Biochemist: The target is a DUF86 domain-containing protein from Chloroflexota.

Its sequence: MSKKSPADYLRDLLQELDDIATFTSEGKPGFFTDAKTRKAVIRSYEVIGEIAKRLPDNLRNANPQVDWRKLIGFRDFLAHHYEEVILEFIWDAVDDLPALRATITKMLDDLVVGE

The starting nanobody, numbered sequentially along the chain: QLQLVESGGGLVQAGGSLRLSCTASGRALIMGWFRQGPGKEREFVARITRGGLVTYYADSVKGRFTISRDNAKNTLYLQMNSLKSEDTAVYYCAASQLGDAAYMEDYASWGKGTRVTVSS

Computed backbone of the complex, before any changes:
Amino acid sequence: MSKKSPADYLRDLLQELDDIATFTSEGKPGFFTDAKTRKAVIRSYEVIGEIAKRLPDNLRNANPQVDWRKLIGFRDFLAHHYEEVILEFIWDAVDDLPALRATITKMLDDLVVGE
Amino acid sequence: QLQLVESGGGLVQAGGSLRLSCTASGRALIMGWFRQGPGKEREFVARITRGGLVTYYADSVKGRFTISRDNAKNTLYLQMNSLKSEDTAVYYCAASQLGDAAYMEDYASWGKGTRVTVSS
Repeated sequence: MSKKSPADYLRDLLQELDDIATFTSEGKPGFFTDAKTRKAVIRSYEVIGEIAKRLPDNLRNANPQVDWRKLIGFRDFLAHHYEEVILEFIWDAVDDLPALRATITKMLDDLVVGE
Repeated sequence: QLQLVESGGGLVQAGGSLRLSCTASGRALIMGWFRQGPGKEREFVARITRGGLVTYYADSVKGRFTISRDNAKNTLYLQMNSLKSEDTAVYYCAASQLGDAAYMEDYASWGKGTRVTVSS
């Protein structure tokens, strides 16, 4: 198993957040009507959940403002809900992205500056 | 503007727990709890983003209070544990359509409040 640094994981997480912002740039109506966009966003959340799971416990514990359990569990949650409920839930999370991105950016900056 | 109705307030002994609910007429980007204690200004308690991925708490309640929301029911919750006498206040549910609702003036919708009294 490869051991990426915590900073590498945070950079990957930021890339996925930026990808979702790009995929959803046309807004909620476009998200609800474009299956390709929906599949891309869902995949990015699955990757984000995988990354969050691999972050060291102390990094997550130092940032309790993020609901890490919900973020890690996105994949399992998506598997247990039928499509319309999933789309509203996924879009609700898109509205969180600016706050999430700001938090992840600060985590990365603190980690890099502090070593 | 959203209509917000709080419930769950009451009298509780110090060290106890209480759960507040707020039913909203629709979905907001940010929902939060504020409180106003006797003779004090209204103060921030907690807020949560629409998807529930990010929460913020006042330092005085961190580790003791948990904010959550159920968007299918348009309901906001505040679980209050390890209650102290200084938690005695009227608790207000508030909602904002702004993505960064850090200040009281960012909230356009307010409930009428629910009273919480913590006895020693």

Structural biologist: All the structures and effects we discuss are computed predictions, and real binding may differ.

Biochemist: What does Leu53→Ser, in the binder's CDR2 loop, do?

Structural biologist: It brings a large predicted loss. Leu53 lies against target Lys70, Leu71, Ala93 and Asp96, while its backbone hydrogen-bonds to Asp67 and Asp96. With serine, the nanobody cannot be placed reliably, probably because a small polar group leaves that partly hydrophobic patch uncovered. The starting design remains the parent.

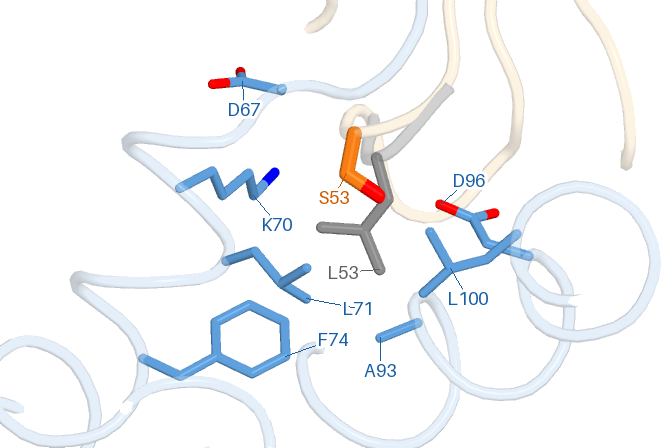
Leu53→Ser overlaid on the parent complex near target Lys70, Leu71 and Ala93, with the old side chain gray, the new one orange and target residues blue. Each close-up shows one of several predicted models, with close polar atoms joined by dashes; the discussion ignores those that don't recur across predictions.

Biochemist: How about Thr49→Gly, Val54→Asp and Thr55→Pro together?

Structural biologist: Predicted binding is greatly reduced. In the parent, Thr49 hydrogen-bonds to target Asp96, Val54 rests on target Gln65, Ala99 and Leu100, and Thr55 pairs backbones with that same Gln65. The variant has no dependable binding geometry. Glycine removes a hydroxyl, aspartate puts charge on a largely nonpolar surface and proline lacks a backbone NH, but their effects cannot be separated.

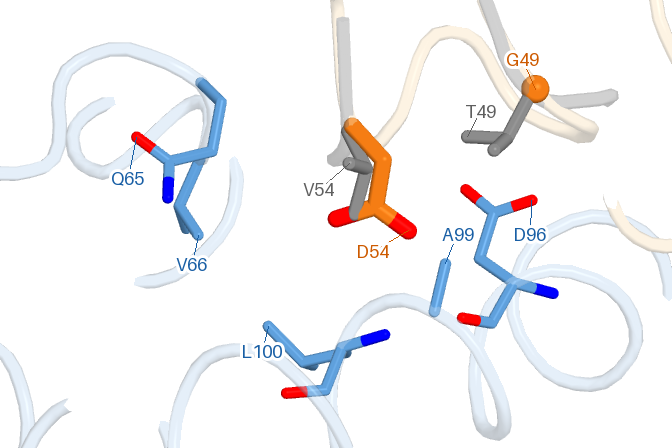
Val54→Asp and Thr49→Gly overlaid on the parent complex, with target Gln65, Asp96, Ala99 and Leu100.

Biochemist: And Thr55→Ser alone?

Structural biologist: That is predicted to be helpful, and it enters the parent. Both residues make the same backbone hydrogen bond with target Gln65. Threonine's methyl group seems dispensable, though the contacts don't explain the gain.

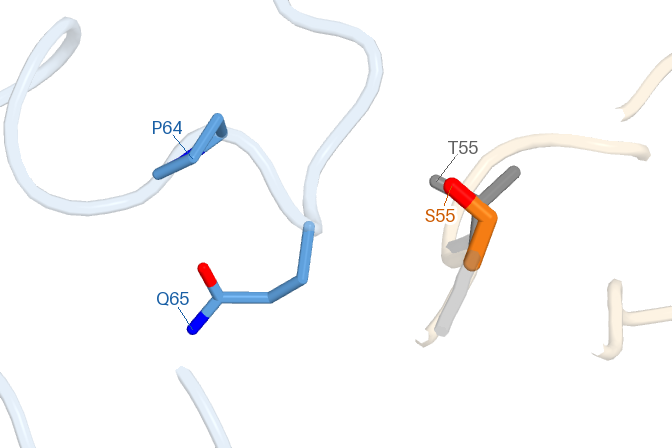
Thr55→Ser beside target Pro64 and Gln65.

Biochemist: What happens with Arg50→Tyr?

Structural biologist: The variant is expected to be a weaker binder, so arginine stays. Arg50 lies against target Asp92 and Asp95 and forms a salt bridge with the latter. Tyrosine keeps the Asp92 contact and the backbone bond to target Asp96, but cannot supply the salt bridge. Binder Arg27, Gly51 and Asn71 also lose their polar links to Asp92, so the cost may extend beyond one residue.

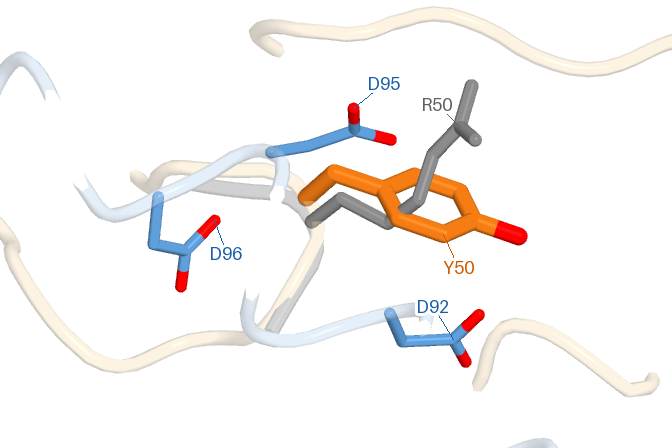
Arg50→Tyr with target Asp92, Asp95 and Asp96.

Biochemist: What about Thr49→Arg, next door?

Structural biologist: It gives a predicted loss. Arginine gains a salt bridge with target Asp95 and a hydrogen bond to its backbone, and binder Arg50 gains a salt bridge with target Asp92. However, threonine's hydrogen bond to target Asp96 disappears. That bond may be worth more than the added charge pairs.

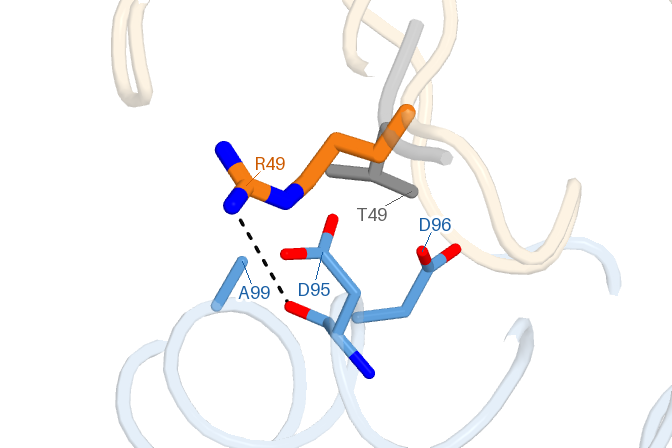
Thr49→Arg with target Asp95, Asp96 and Ala99.

Biochemist: And Thr49→Asn?

Structural biologist: Predicted binding is sharply reduced, and no convincing complex emerges. Asparagine can donate hydrogen bonds, but its longer, flat amide may not meet target Asp96 as threonine's hydroxyl does. The parent keeps Thr49.

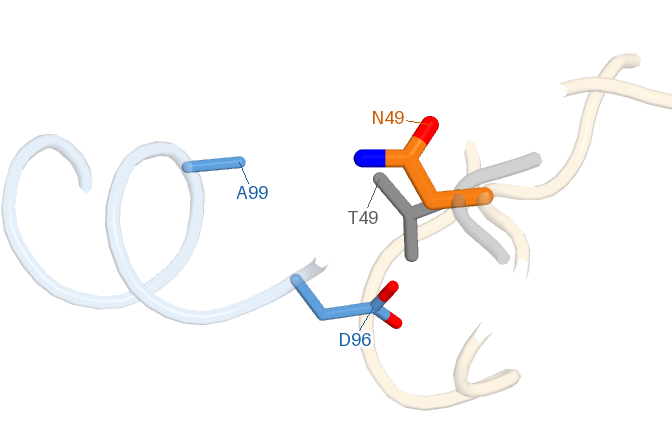
Thr49→Asn near target Asp96 and Ala99.

Biochemist: How does Leu53→His fare?

Structural biologist: It is predicted to be very harmful, leaving the nanobody's position uncertain. Histidine has bulk, which serine lacks, but its rigid polar ring is probably a poor substitute for leucine against target Leu71 and Ala93.

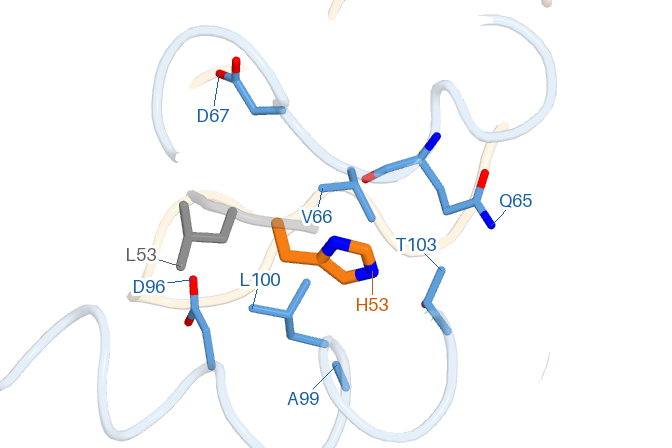
Leu53→His overlaid on the parent complex, with target Asp67, Asp96 and Leu100.

Biochemist: What does Tyr56→Leu do, further along the binder?

Structural biologist: Predicted binding is reduced. Tyrosine only grazes target Ala99 and Thr103, whereas leucine settles against target Gln65. Those contacts offer no clear reason for the loss, and the parent retains Tyr56.

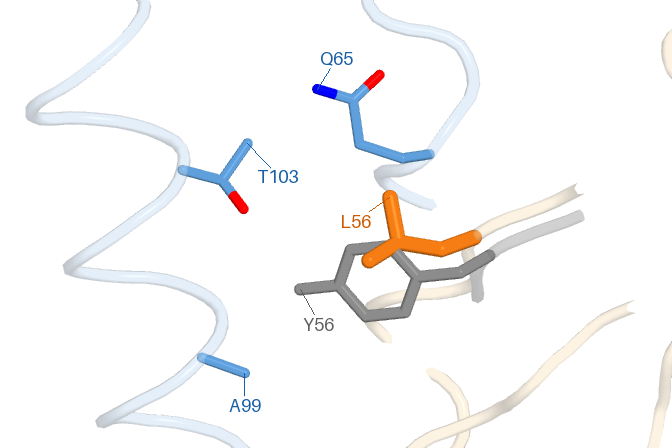
Tyr56→Leu with target Gln65, Ala99 and Thr103.

Biochemist: And Leu53→Asp?

Structural biologist: This is expected to be a much weaker binder, with no reliable placement. Aspartate would bring a negative charge into a partly nonpolar site flanked by target Asp67 and Asp96. Together with serine and histidine, it suggests that the position needs a hydrophobic side chain.

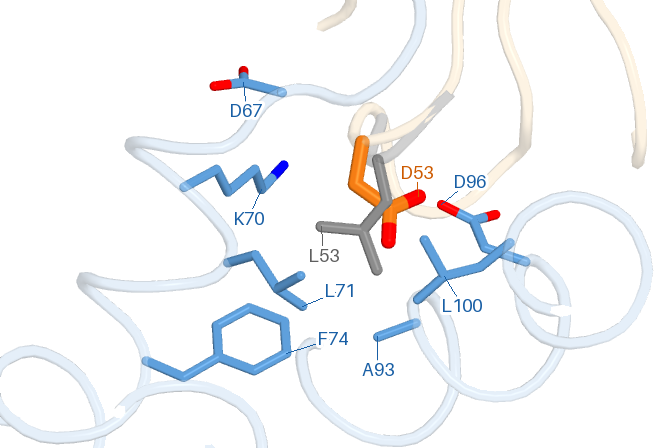
Leu53→Asp overlaid on the parent complex, with target Asp67, Leu71 and Asp96.

Biochemist: What comes of Gly51→Pro, in the CDR2 turn?

Structural biologist: A large predicted loss. The backbone of Gly51 hydrogen-bonds to target Lys70, Asp92 and Asp96, and with proline no trustworthy arrangement is found. Its ring removes the backbone NH and restricts the turn's shape, either of which could disrupt that network.

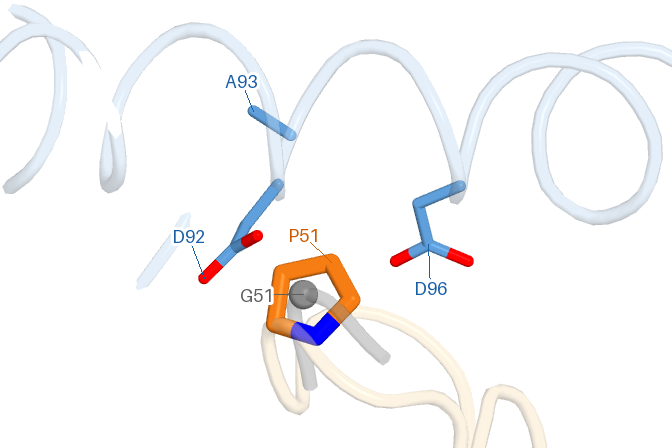
Gly51→Pro with target Asp92, Ala93 and Asp96.

Biochemist: How about combining Thr49→Asp, Ser55→Asp and Tyr56→Gly?

Structural biologist: Predicted binding is greatly reduced, and the complex is too uncertain to read. Binder Asp49 would face target Asp96, turning a hydrogen bond into likely repulsion. The other replacements add charge near target Gln65 and remove an aromatic ring, so none can be blamed alone. The parent still carries only Thr55→Ser.

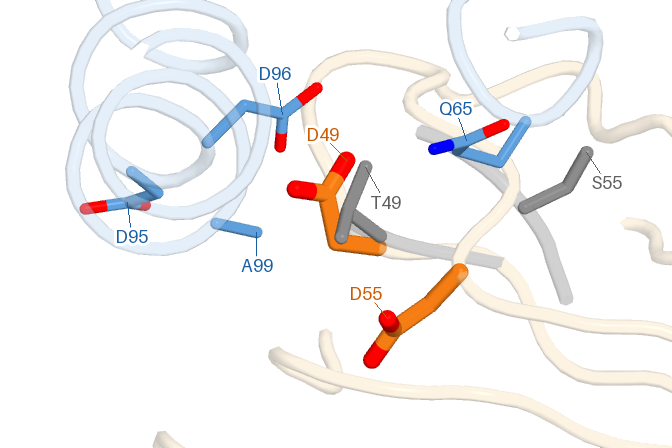
Thr49→Asp and Ser55→Asp overlaid on the parent complex, with target Gln65, Asp95 and Asp96.

Biochemist: What does Arg50→Asn do?

Structural biologist: Predicted binding is improved, and this becomes the parent. Asparagine gives up the salt bridge but hydrogen-bonds to target Asp92 and Asp95, keeping the backbone bond to Asp96. Binder Leu53 now also reaches target Leu100, and binder Tyr56 meets target Gln65. A compact donor may suit this acidic helix while letting the loop sit more snugly.

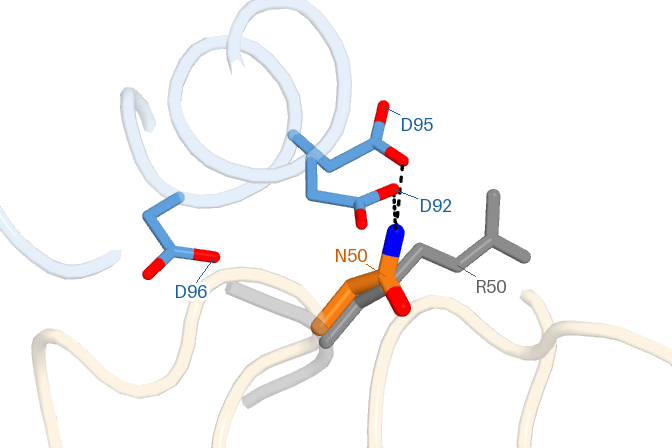
Arg50→Asn with target Asp92, Asp95 and Asp96.

Biochemist: And Thr49→Ser on that parent?

Structural biologist: It brings a large predicted loss and is not kept. Serine still touches and hydrogen-bonds to target Asp96, although binder Leu53 loses contact with target Leu100. Threonine's methyl may help steady this parent's loop, but such modest contact changes hardly explain the size of the loss.

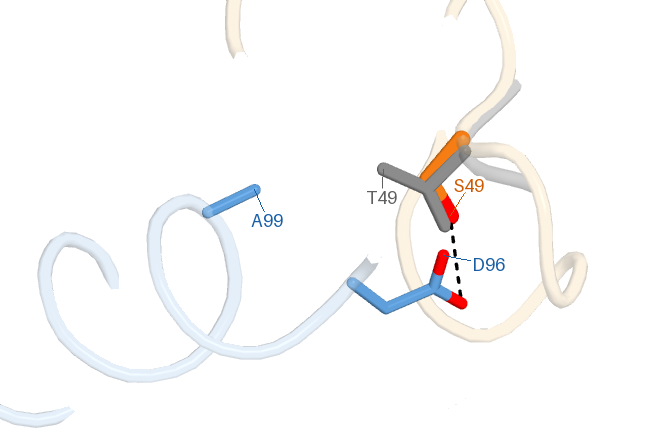
Thr49→Ser near target Asp96 and Ala99.

Biochemist: What about Thr49→Ser together with Asn50→Tyr and, in the binder's CDR3, Ala102→Glu?

Structural biologist: The combination is expected to be a stronger binder, and all three enter the parent. Ser49 keeps the hydrogen bond to target Asp96, Tyr50 lies against target Asp95, and Glu102 makes no lasting target contact. Binder Arg27 trades its salt bridge with target Asp92 for one with Asp95, and binder Gly51 also lets go of Asp92. Binder Leu53 exchanges target Ala93 for Asp67, while binder Asp100 meets target Ala102.

This looks like a small shift in how the nanobody sits. Ser49 and Tyr50 each give a predicted loss alone in earlier parents, so context seems to matter, and no single replacement earns the credit.

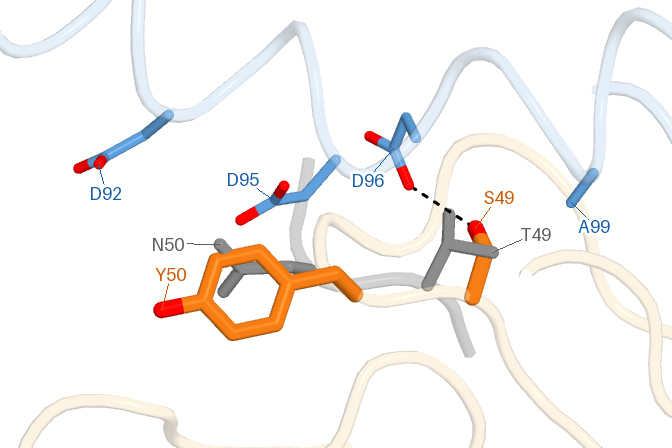
Asn50→Tyr and Thr49→Ser with target Asp92, Asp95, Asp96 and Ala99.

Biochemist: From there, what does Ser49→Arg do?

Structural biologist: It is predicted to be very harmful, with no well-defined complex. The hydroxyl that bonds to target Asp96 is gone. As in the earlier round with arginine here, complementary charge apparently cannot replace a short, well-placed donor.

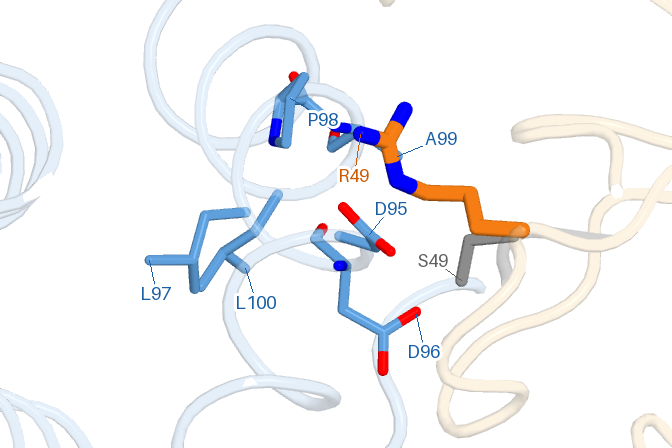
Ser49→Arg overlaid on the parent complex, with target Asp95, Asp96 and Ala99.

Biochemist: And Ser49→Phe?

Structural biologist: Predicted binding is again greatly reduced, and the placement is unreliable. Phenylalanine's ring cannot hydrogen-bond to target Asp96 and probably crowds the helix there. Ser49 stays.

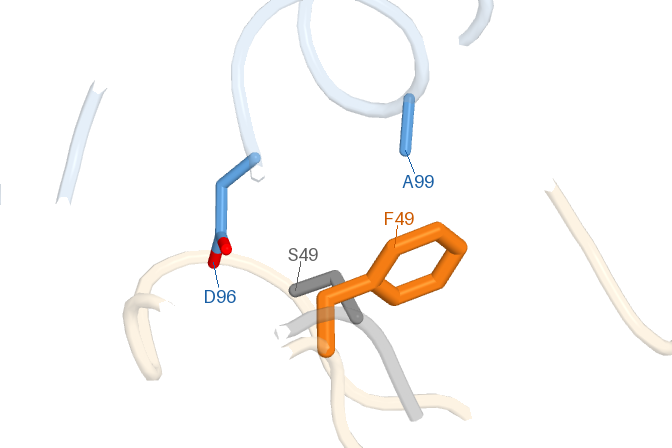
Ser49→Phe near target Asp96 and Ala99.

Biochemist: How does Val54→Phe fare?

Structural biologist: It gives a predicted loss. The ring keeps valine's contacts with target Gln65, Ala99 and Leu100 and adds Val66 and Asp96. Binder Asn71 gains a hydrogen bond to target Asp92, but binder Arg27 and Leu29 lose their hold on target Asp95, and binder Tyr50 loses its backbone bond to target Asp96. The extra bulk may nudge those neighbors out of place.

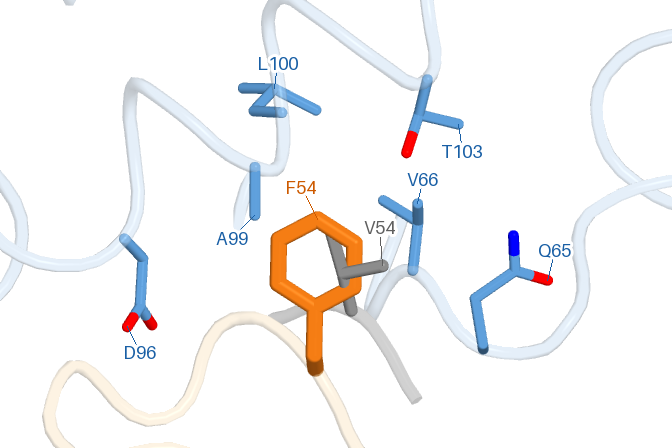
Val54→Phe with target Gln65, Val66, Ala99 and Leu100.

Biochemist: What happens with Gly51→Leu?

Structural biologist: The variant is expected to be a weaker binder, so the parent stands. Leucine preserves the backbone bonds to target Lys70 and Asp96 and adds contacts with Phe89, Asp92, Ala93 and Asp96. But binder Leu53 leaves target Asp67 and Leu100 for Phe74, and binder Val54 loses target Gln65. Making room for a side chain seems to unseat the rest of the loop.

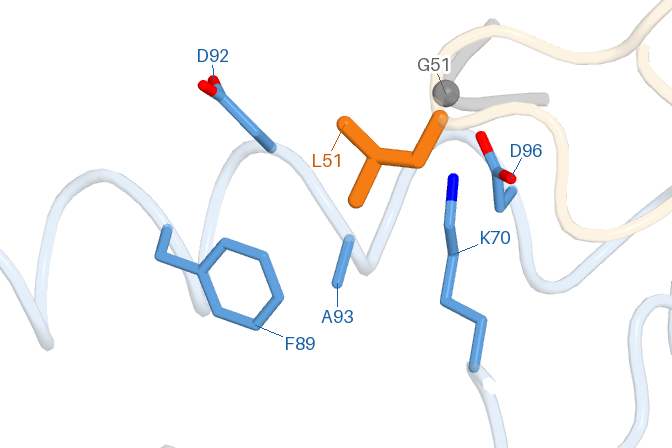
Gly51→Leu with target Lys70, Phe89, Asp92, Ala93 and Asp96.

Biochemist: Which design comes out best overall?

Structural biologist: The one carrying Thr49→Ser, Arg50→Tyr, Thr55→Ser and Ala102→Glu relative to the start. It is expected to be a much stronger binder than the starting nanobody, with moderate confidence in its modelled interface.

Its sequence: QLQLVESGGGLVQAGGSLRLSCTASGRALIMGWFRQGPGKEREFVARISYGGLVSYYADSVKGRFTISRDNAKNTLYLQMNSLKSEDTAVYYCAASQLGDAEYMEDYASWGKGTRVTVSS

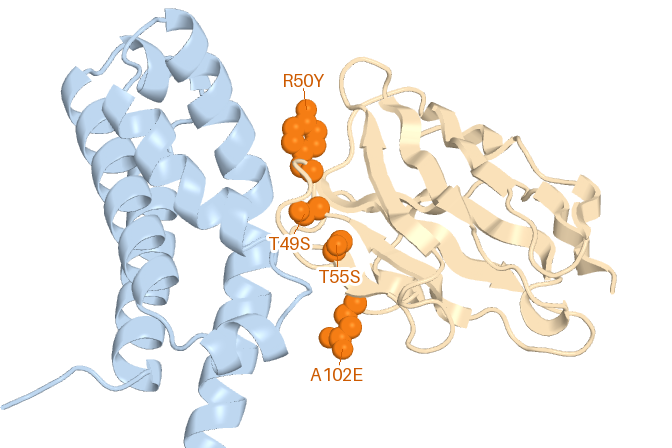
The whole final complex, with the target pale blue, the binder pale orange and side chains that differ from the start as orange spheres.

Biochemist: So what does this target want from a binder?

Structural biologist: The predictions favor a CDR2 that hydrogen-bonds closely to target Asp96 while covering the nonpolar surface around target Leu71, Ala99 and Leu100. On the binder, that means a small hydroxyl side chain at 49, glycine at 51, and aliphatic Leu53 and Val54. Ser55 pairs backbones with target Gln65, and Tyr56 touches Gln65 and hydrogen-bonds to target Thr103. Binder Arg27 and Leu29 add support at target Asp95, as do binder Gly99 and Asp100 at target Ala99 and Ala102.

Binder positions 49 and 50 are best judged together: the predictions favor Thr49 with Asn50, and more so Ser49 with Tyr50 alongside Glu102. They disfavor polar residues at 53, larger side chains at 49, proline or leucine at 51, phenylalanine at 54 and leucine at 56, even where a replacement adds contacts of its own.